# Side-chain recognition between a nanobody and a Mycobacteriales antitoxin-family protein

The target was the antitoxin Xre/MbcA/ParS-like toxin-binding domain-containing protein from Mycobacteriales.

Target sequence: MAADDPLSQQRVLFLADVFSRAQLAKWIGVSPSQTSRWASGEERPGPAAAPALIDLEHVYSRARLVWGGDSARIWMESANAFLGGARPLDVLLTDGPARVLQALDAEMWGGAA

Starting nanobody, numbered sequentially along the chain: QVQLQESGGGLVQAGGSLRLSCAASGSISSLSYMDWDRQAPGKQRELVATILSSGDKDYADSVKGRFTISRDNAKNTVYLQMNSLKPEDTAVYYCNAATRSGHRLSAIYWGQGTQVTVSS

This is the structural model for those sequences.
Amino acid sequence: MAADDPLSQQRVLFLADVFSRAQLAKWIGVSPSQTSRWASGEERPGPAAAPALIDLEHVYSRARLVWGGDSARIWMESANAFLGGARPLDVLLTDGPARVLQALDAEMWGGAA
Amino acid sequence: QVQLQESGGGLVQAGGSLRLSCAASGSISSLSYMDWDRQAPGKQRELVATILSSGDKDYADSVKGRFTISRDNAKNTVYLQMNSLKPEDTAVYYCNAATRSGHRLSAIYWGQGTQVTVSS
């Protein structure tokens, strides 16, 4: 059903397993209890929160195509030369996915940054 | 711009206590959260404790009951009181803070880290 989109719950459960519920709550700017209600399916993320969750999943899933899950998360959390020494995760959270996807493409082409 | 100054790390025997401090200065009016992360050699970075601007707190399961995060608003300083320390608490502890504009973080700041070593 559109109002109870199961992809929304699955996205939150997936991201919480990778990054934790506490991290998601603080990044999105919601309470930990609200994140738990999203994970249980009791509540859906609203239009202000959903884009950030979608961006996180999109970038992480793209990175997983290059590396395994642990390596993809490590890449996102490590200083990145293409991003001027910033962590891809931090750039994603402040600027959105575009520059981070460019950094990932640089990794796939073997270009050093 | 926000600057973070960490202090309080060091060497301590198992069962002992340490208090970490992270003083924030600069353009701090829009801070959304401050937290402590840690990273042991060869391990993944993990969130230890966070305090939101609302005062809400959260802790990693591995430290609940032993660690307490607190904030002194007059000094713009966040503390991590670490009691009943175990060798597995050995790590570099990082202060992290973020500012917010609407539903998006506007900037994220990291301290340089402070070493905590717990000997058995």

None of these binders was made or assayed, and all structures and binding effects are computed predictions.

## Round 1: D58→L and H103→W

When D58→L and H103→W were introduced into the binder, predicted binding weakened greatly. D58 in CDR2 had grazed target A22 and P32, while H103 in CDR3 had rested on the target's loop residue A48. The variant could not be placed reliably on the target, and either the lost charge or the larger ring might have been responsible. The starting design remained the template, the best design so far and the basis for the next round.

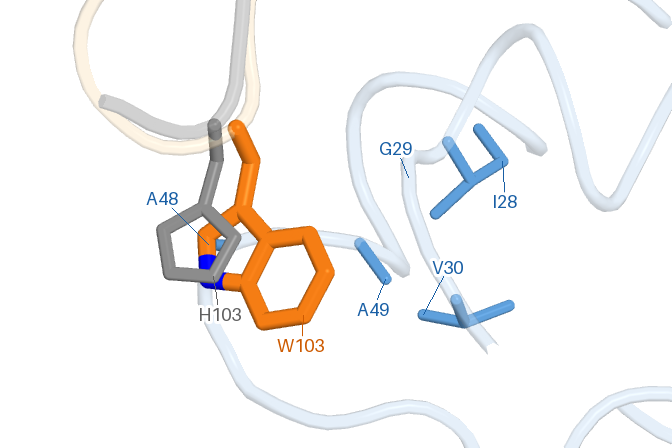
H103→W near target I28, G29, V30, A48 and A49, with the old side chain gray, the new one orange and target residues blue. Each close-up shows one of several predicted models, with close polar atoms joined by dashes; the description keeps to bonds found in a majority of the models.

## Round 2: Y33→W and S106→T

In this binder, Y33→W with S106→T left predicted binding about the same. Tryptophan at CDR1 position 33 lay against target K26 as tyrosine had, suggesting that either aromatic ring could cover the lysine's aliphatic stem. Threonine at CDR3 position 106, like serine, only brushed target T94, although binder R104 lost its packing against that residue. Neither substitution was kept.

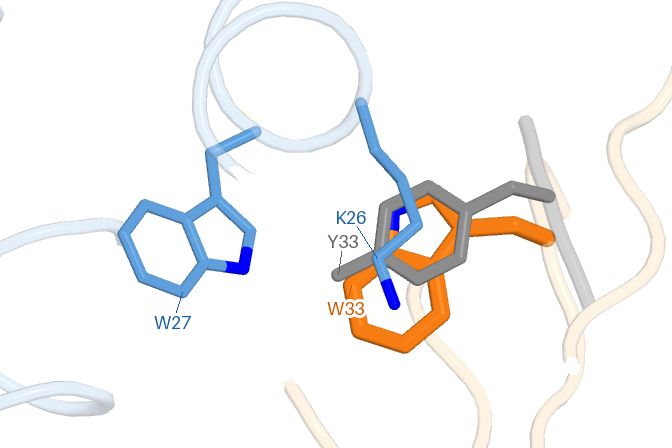
Y33→W beside target K26 and W27.

## Round 3: L105→S

Predicted affinity after L105→S was severely compromised. This CDR3 leucine had met target L93 in a hydrophobic pairing, and with serine no dependable complex emerged. A short, polar side chain presumably could not cover the same nonpolar surface. Leucine stayed.

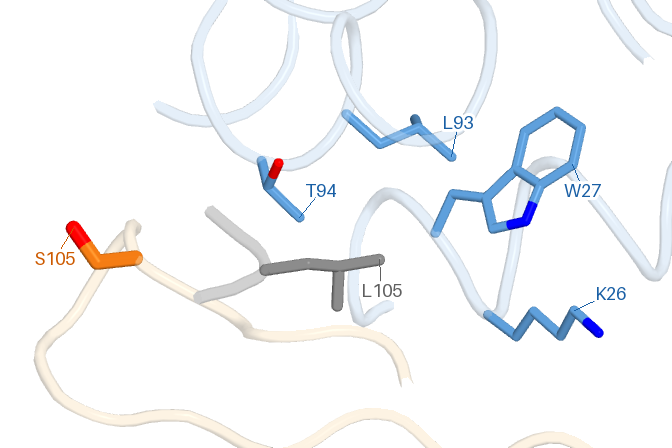
L105→S laid onto the template's pose, with target K26, W27, L93 and T94.

## Round 4: H103→N and L105→F

As for H103→N with L105→F, the binder ended up binding far worse in the prediction. These CDR3 positions had contacted target A48 and L93, respectively, and the variant's placement was uncertain. Asparagine removed a ring at one site while phenylalanine added one at the other. Either could have spoiled the fit, and both were discarded.

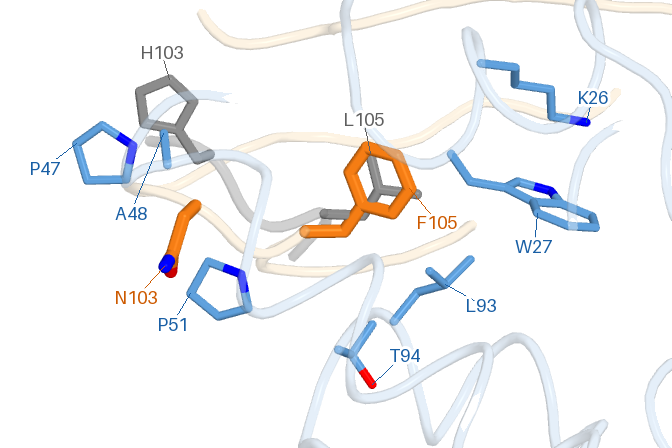
H103→N and L105→F among target W27, P47, A48, P51, L93 and T94.

## Round 5: R100→I

R100→I rendered the binder far less potent than the template, as modelled. The CDR3 arginine had hydrogen-bonded to the backbone of target K26 and W27, near the end of a helix. Exposed carbonyls in such places suit a long, positively charged donor. Isoleucine offered neither reach nor a side-chain donor, which may explain why no clear binding mode remained. Arginine was retained.

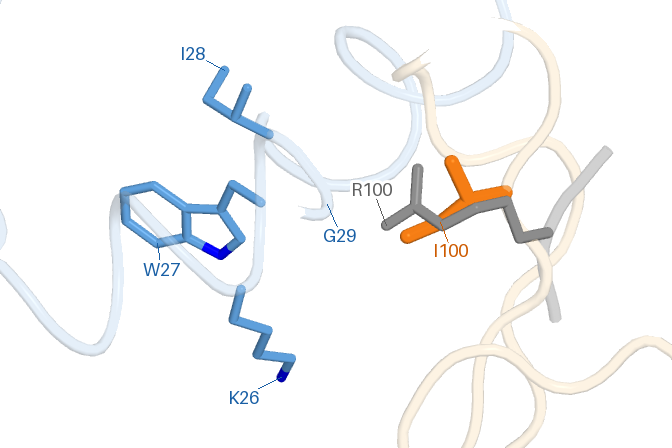
R100→I beside target K26, W27, I28 and G29.

## Round 6: L105→I and I108→L

With L105→I and I108→L introduced, computed binding fell steeply. In CDR3, L105 had touched target L93, and I108 had sat against the helical patch of target D90, L93 and T94. Exchanging the isomers preserved size and hydrophobicity, yet left the complex poorly defined. Side-chain branching therefore seemed to matter at one or both positions. The template stood.

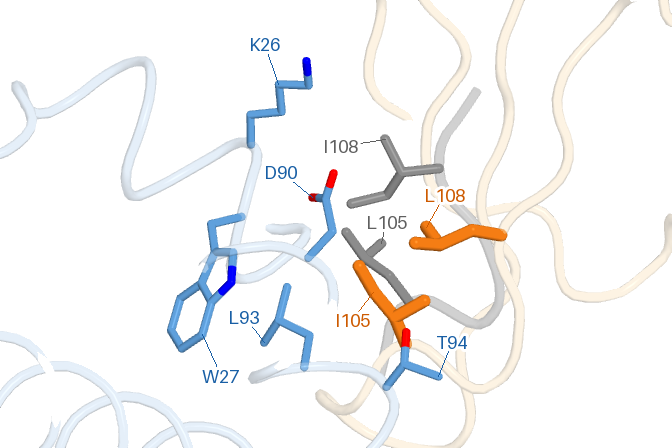
L105→I and I108→L with target W27, D90, L93 and T94.

## Round 7: L105→F and I108→L

In this binder, L105→F with I108→L sharply reduced predicted binding. The template's contacts around target D90, L93 and T94 gave way to an uncertain pose. Each substitution had appeared in an earlier unfavorable pair, but never alone, so their effects could not be separated. Hydrophobicity by itself appeared insufficient for this patch, and neither was adopted.

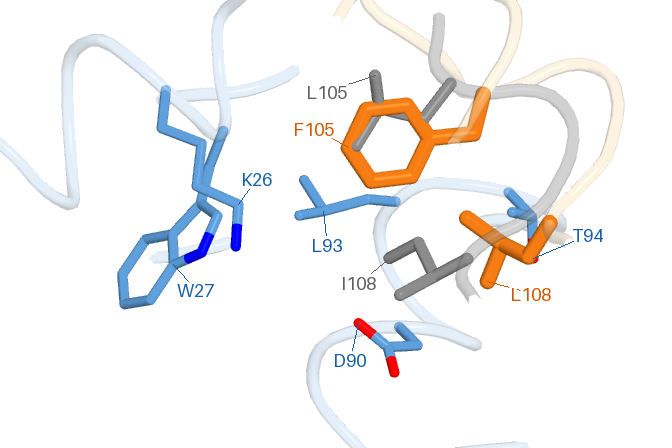
L105→F and I108→L facing target W27, D90, L93 and T94.

## Round 8: D56→I and A107→G

Predicted affinity with D56→I and A107→G was improved. Position 56 in CDR2 had no persistent contact with the target before or after, and position 107 in CDR3 continued merely to skim target T94, so the contacts did not explain the gain. Removing a negative charge or giving CDR3 more backbone freedom might have helped indirectly. Both substitutions entered the template.

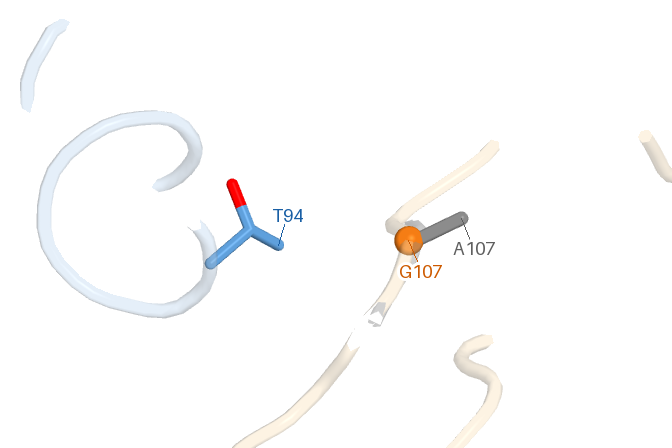
A107→G near target T94.

## Round 9: T50→Y

As for T50→Y, the binder ended up with better predicted binding. The CDR2 threonine had scarcely reached target K26, whereas tyrosine lay against both A22 and K26, a turn apart on a target helix. Its ring plausibly filled space that the shorter side chain had left open.

Nearby binder residues gained contacts too: L47 with target A22, L52 with target G29, and I56 with target S31. Binder R100 lost its hydrogen bond to the target's K26 backbone, but in this design bonded to the backbone of target W27 and I28. Y50 joined the template.

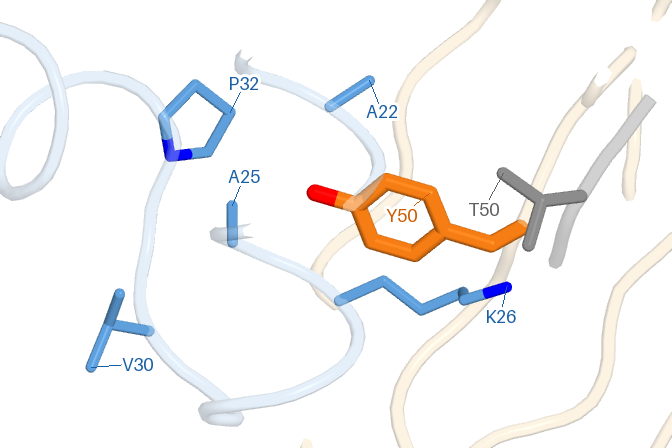
T50→Y with target A22, A25, K26, V30 and P32.

## Round 10: R100→N and S106→H

R100→N with S106→H rendered the binder much less potent than the template in the calculation. R100 had bonded to the backbone of target W27 and I28, while S106 had only grazed target T94, and the variant found no convincing orientation. Asparagine can donate hydrogen bonds but is short and neutral, making it the likelier cause, though histidine could have contributed. Both were dropped.

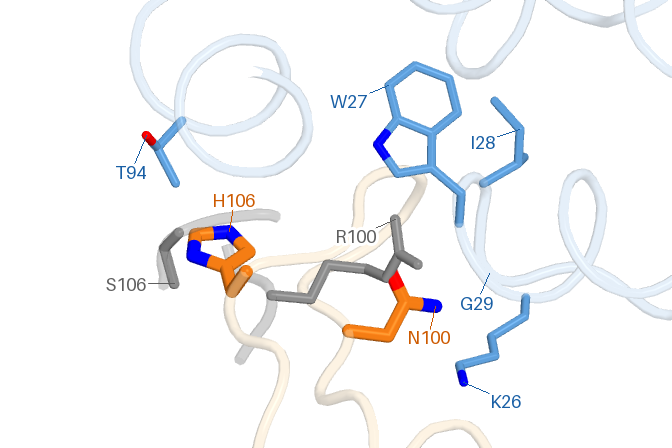
R100→N and S106→H near target K26, W27, I28, G29 and T94.

## Round 11: Y33→H and R100→V

When Y33→H and R100→V were introduced, predicted binding weakened greatly. Y33 had covered target K26 and W27, and R100 had engaged the adjoining target backbone. No trustworthy pose remained. Valine, like isoleucine earlier, could not replace arginine's hydrogen bonds, so the pair revealed little about the smaller ring at position 33. The template was unchanged.

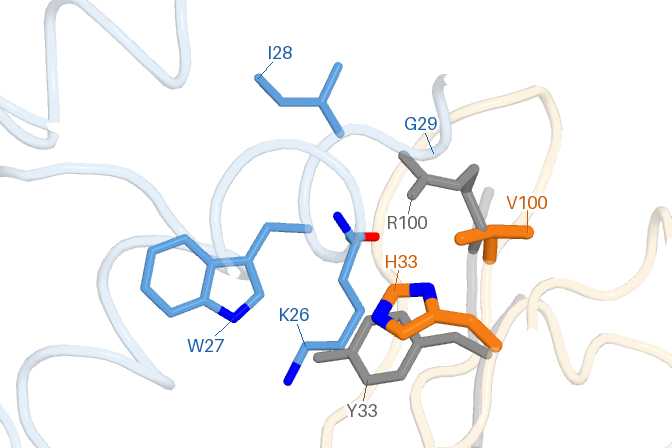
Y33→H and R100→V laid onto the template's pose, with target K26, W27, I28 and G29.

## Round 12: S106→T and I108→T

In this binder, S106→T with I108→T greatly reduced modelled binding. T108 still touched target D90 and gained a hydrogen bond to it, but lost isoleucine's packing against target L93 and T94. Binder Y50 picked up target A25, and position 106 stayed marginal beside target T94.

Since S106→T had been tolerated in round 2, position 108 was the more probable cause. A new hydrogen bond apparently did not repay the lost nonpolar contact, and neither change was kept.

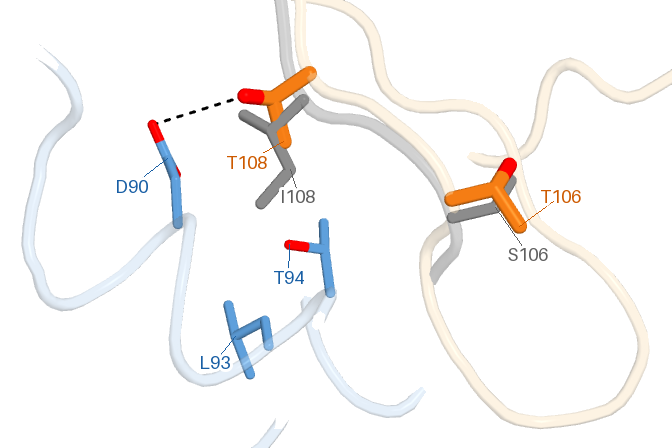
S106→T and I108→T beside target D90, L93 and T94.

## Round 13: H103→W and R104→V

Predicted affinity with H103→W and R104→V was severely compromised. H103 had leaned on target A48, while its CDR3 neighbor R104 had lightly touched the target stretch from L93 to G96. The variant's pose was unresolved. Tryptophan had also featured in the steep decline of round 1, but losing a positive charge near target D95 could have mattered as well. Both original residues stayed.

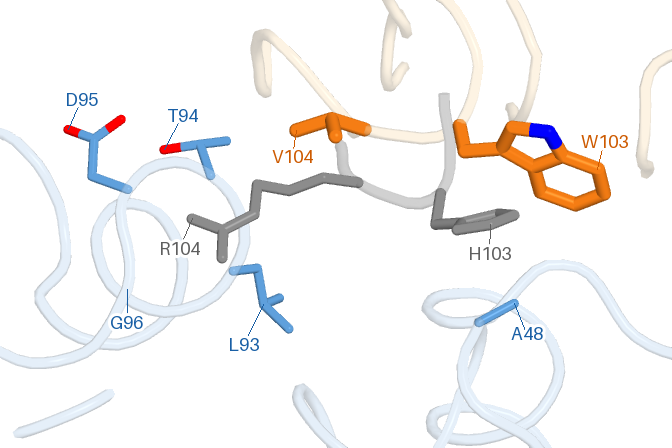
H103→W and R104→V laid onto the template's pose, with target A48, L93, T94, D95 and G96.

## Round 14: Y50→L and D58→H

As for Y50→L with D58→H, the binder ended up binding worse in the prediction. Leucine kept the contact with target K26 but lost target A22, and position 58 shifted from target P32 to A22.

The surroundings also rearranged. Binder D35, L47 and L52 lost their packing against target K26, A22 and G29, respectively. Meanwhile L52 reached target K26, L105 reached target W27, and R100 regained its bond to the target's K26 backbone. The decline was consistent with tyrosine spanning the helix better than leucine, although D58→H could have shared the cost. The template was retained.

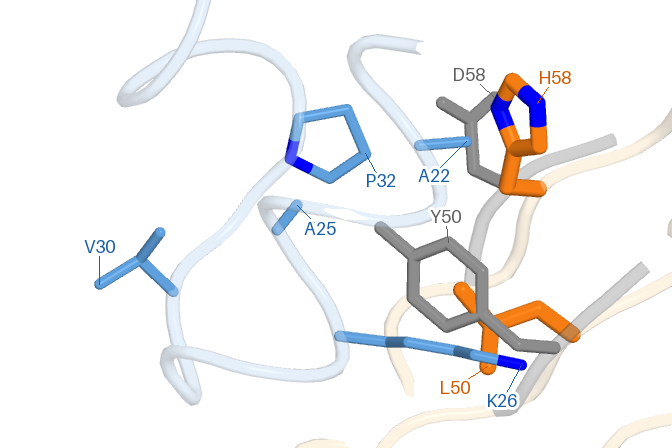
Y50→L and D58→H among target A22, A25, K26, V30 and P32.

## Round 15: R100→H

R100→H rendered the binder far less potent than the template, by prediction. Arginine's hydrogen bonds to the backbone of target W27 and I28 were replaced by no well-defined arrangement. Histidine is a donor, but shorter and usually uncharged. Together with the isoleucine, asparagine and valine variants, this suggested a need for arginine's reach, its charge or both. R100 remained.

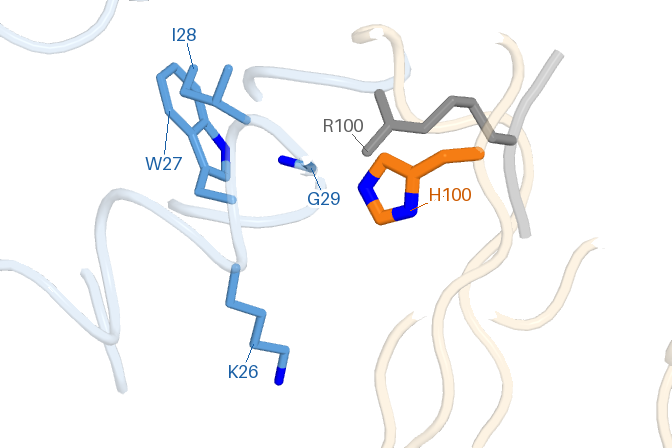
R100→H next to target K26, W27, I28 and G29.

## Round 16: I108→F

With I108→F introduced, computed binding dropped steeply. Isoleucine had fitted against target D90, L93 and T94, whereas the phenylalanine variant could not be positioned with confidence. A rigid ring was probably too bulky or wrongly shaped for this site, which had also fared poorly with the smaller, polar threonine. Isoleucine was kept.

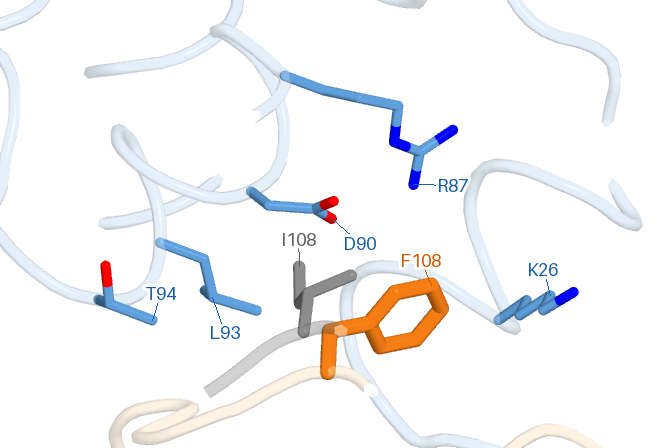
I108→F with target K26, R87, D90, L93 and T94.

## Round 17: S106→K and I108→M

In this binder, S106→K with I108→M reduced predicted binding. Methionine preserved the contacts with target D90, L93 and T94, and lysine only skirted target T94, but the binder's framework residue W110 lost its hydrogen bond to target D90. Methionine's flexibility may explain why this decline was milder than those with other replacements at 108, although lysine's part was not isolated. Neither was carried forward.

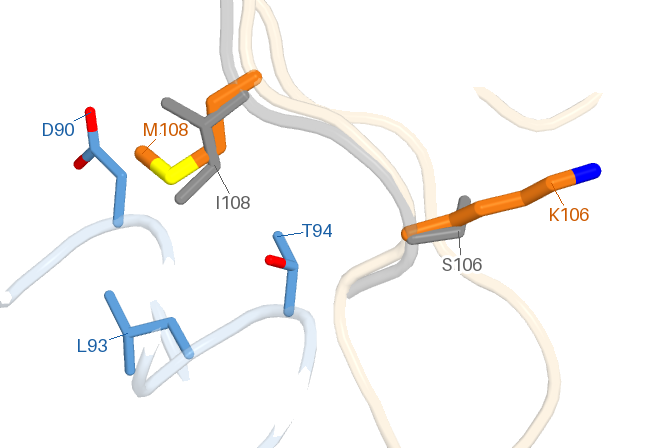
S106→K and I108→M near target D90, L93 and T94.

## Round 18: S32→A and K57→I

Predicted affinity with S32→A and K57→I was improved. Neither position 32 in CDR1 nor position 57 in CDR2 made lasting contact with the target, before or after. Binder L52, however, gained packing against target K26. A subtle adjustment of the loops was possible, but direct contacts did not account for the gain or assign it to either substitution. Both were kept.

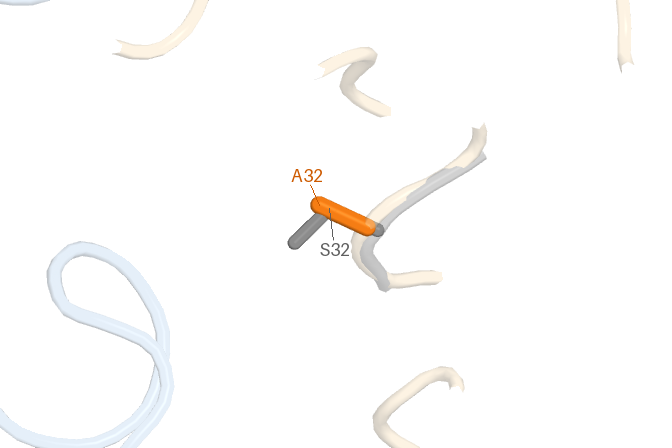
S32→A, with no target residue close enough to be drawn.

## The resulting design

The best design came from round 18 and carried S32→A, T50→Y, D56→I, K57→I and A107→G. It was predicted to bind far better than the starting nanobody, with a confidently modelled interface.

Final sequence: QVQLQESGGGLVQAGGSLRLSCAASGSISSLAYMDWDRQAPGKQRELVAYILSSGIIDYADSVKGRFTISRDNAKNTVYLQMNSLKPEDTAVYYCNAATRSGHRLSGIYWGQGTQVTVSS

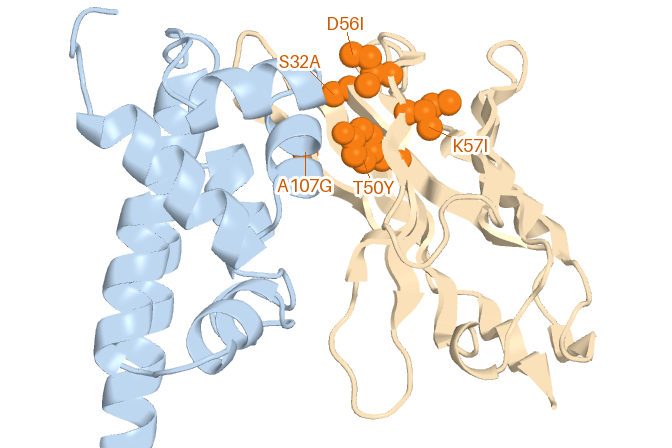
The final complex, with the target pale blue, the binder pale orange and side chains that differ from the start as orange spheres.

## What the target asked of a binder

The predictions favored enclosing target K26 with both charge and nonpolar surface. Binder D35 supplied a salt bridge, while Y33, Y50 and L52 packed against the lysine. Position 33 accepted tyrosine or tryptophan, and tyrosine at 50, which also reached target A22, was the only gain traced to a single substitution. Binder L47, I56 and D58 extended this surface to target Q23, S31 and P32.

In CDR3, the predictions favored arginine at 100 for the backbone of target W27 and I28, leucine at 105 for target L93, and isoleucine at 108 for target D90, L93 and T94. H103 against target A48 and R104, finally salt-bridged to target D55, also seemed worth preserving, though neither was varied alone. The framework added hydrogen bonds from Q44 to target R73 and from W110 to target D90.

The changes to avoid, on these predictions, were shorter or nonpolar residues at 100 and polar, aromatic or differently branched residues at 105 and 108, bearing in mind that several were tried only in pairs. Computed gains came instead from fuller packing at position 50 and from substitutions at the margins that left the main CDR3 contact residues in place.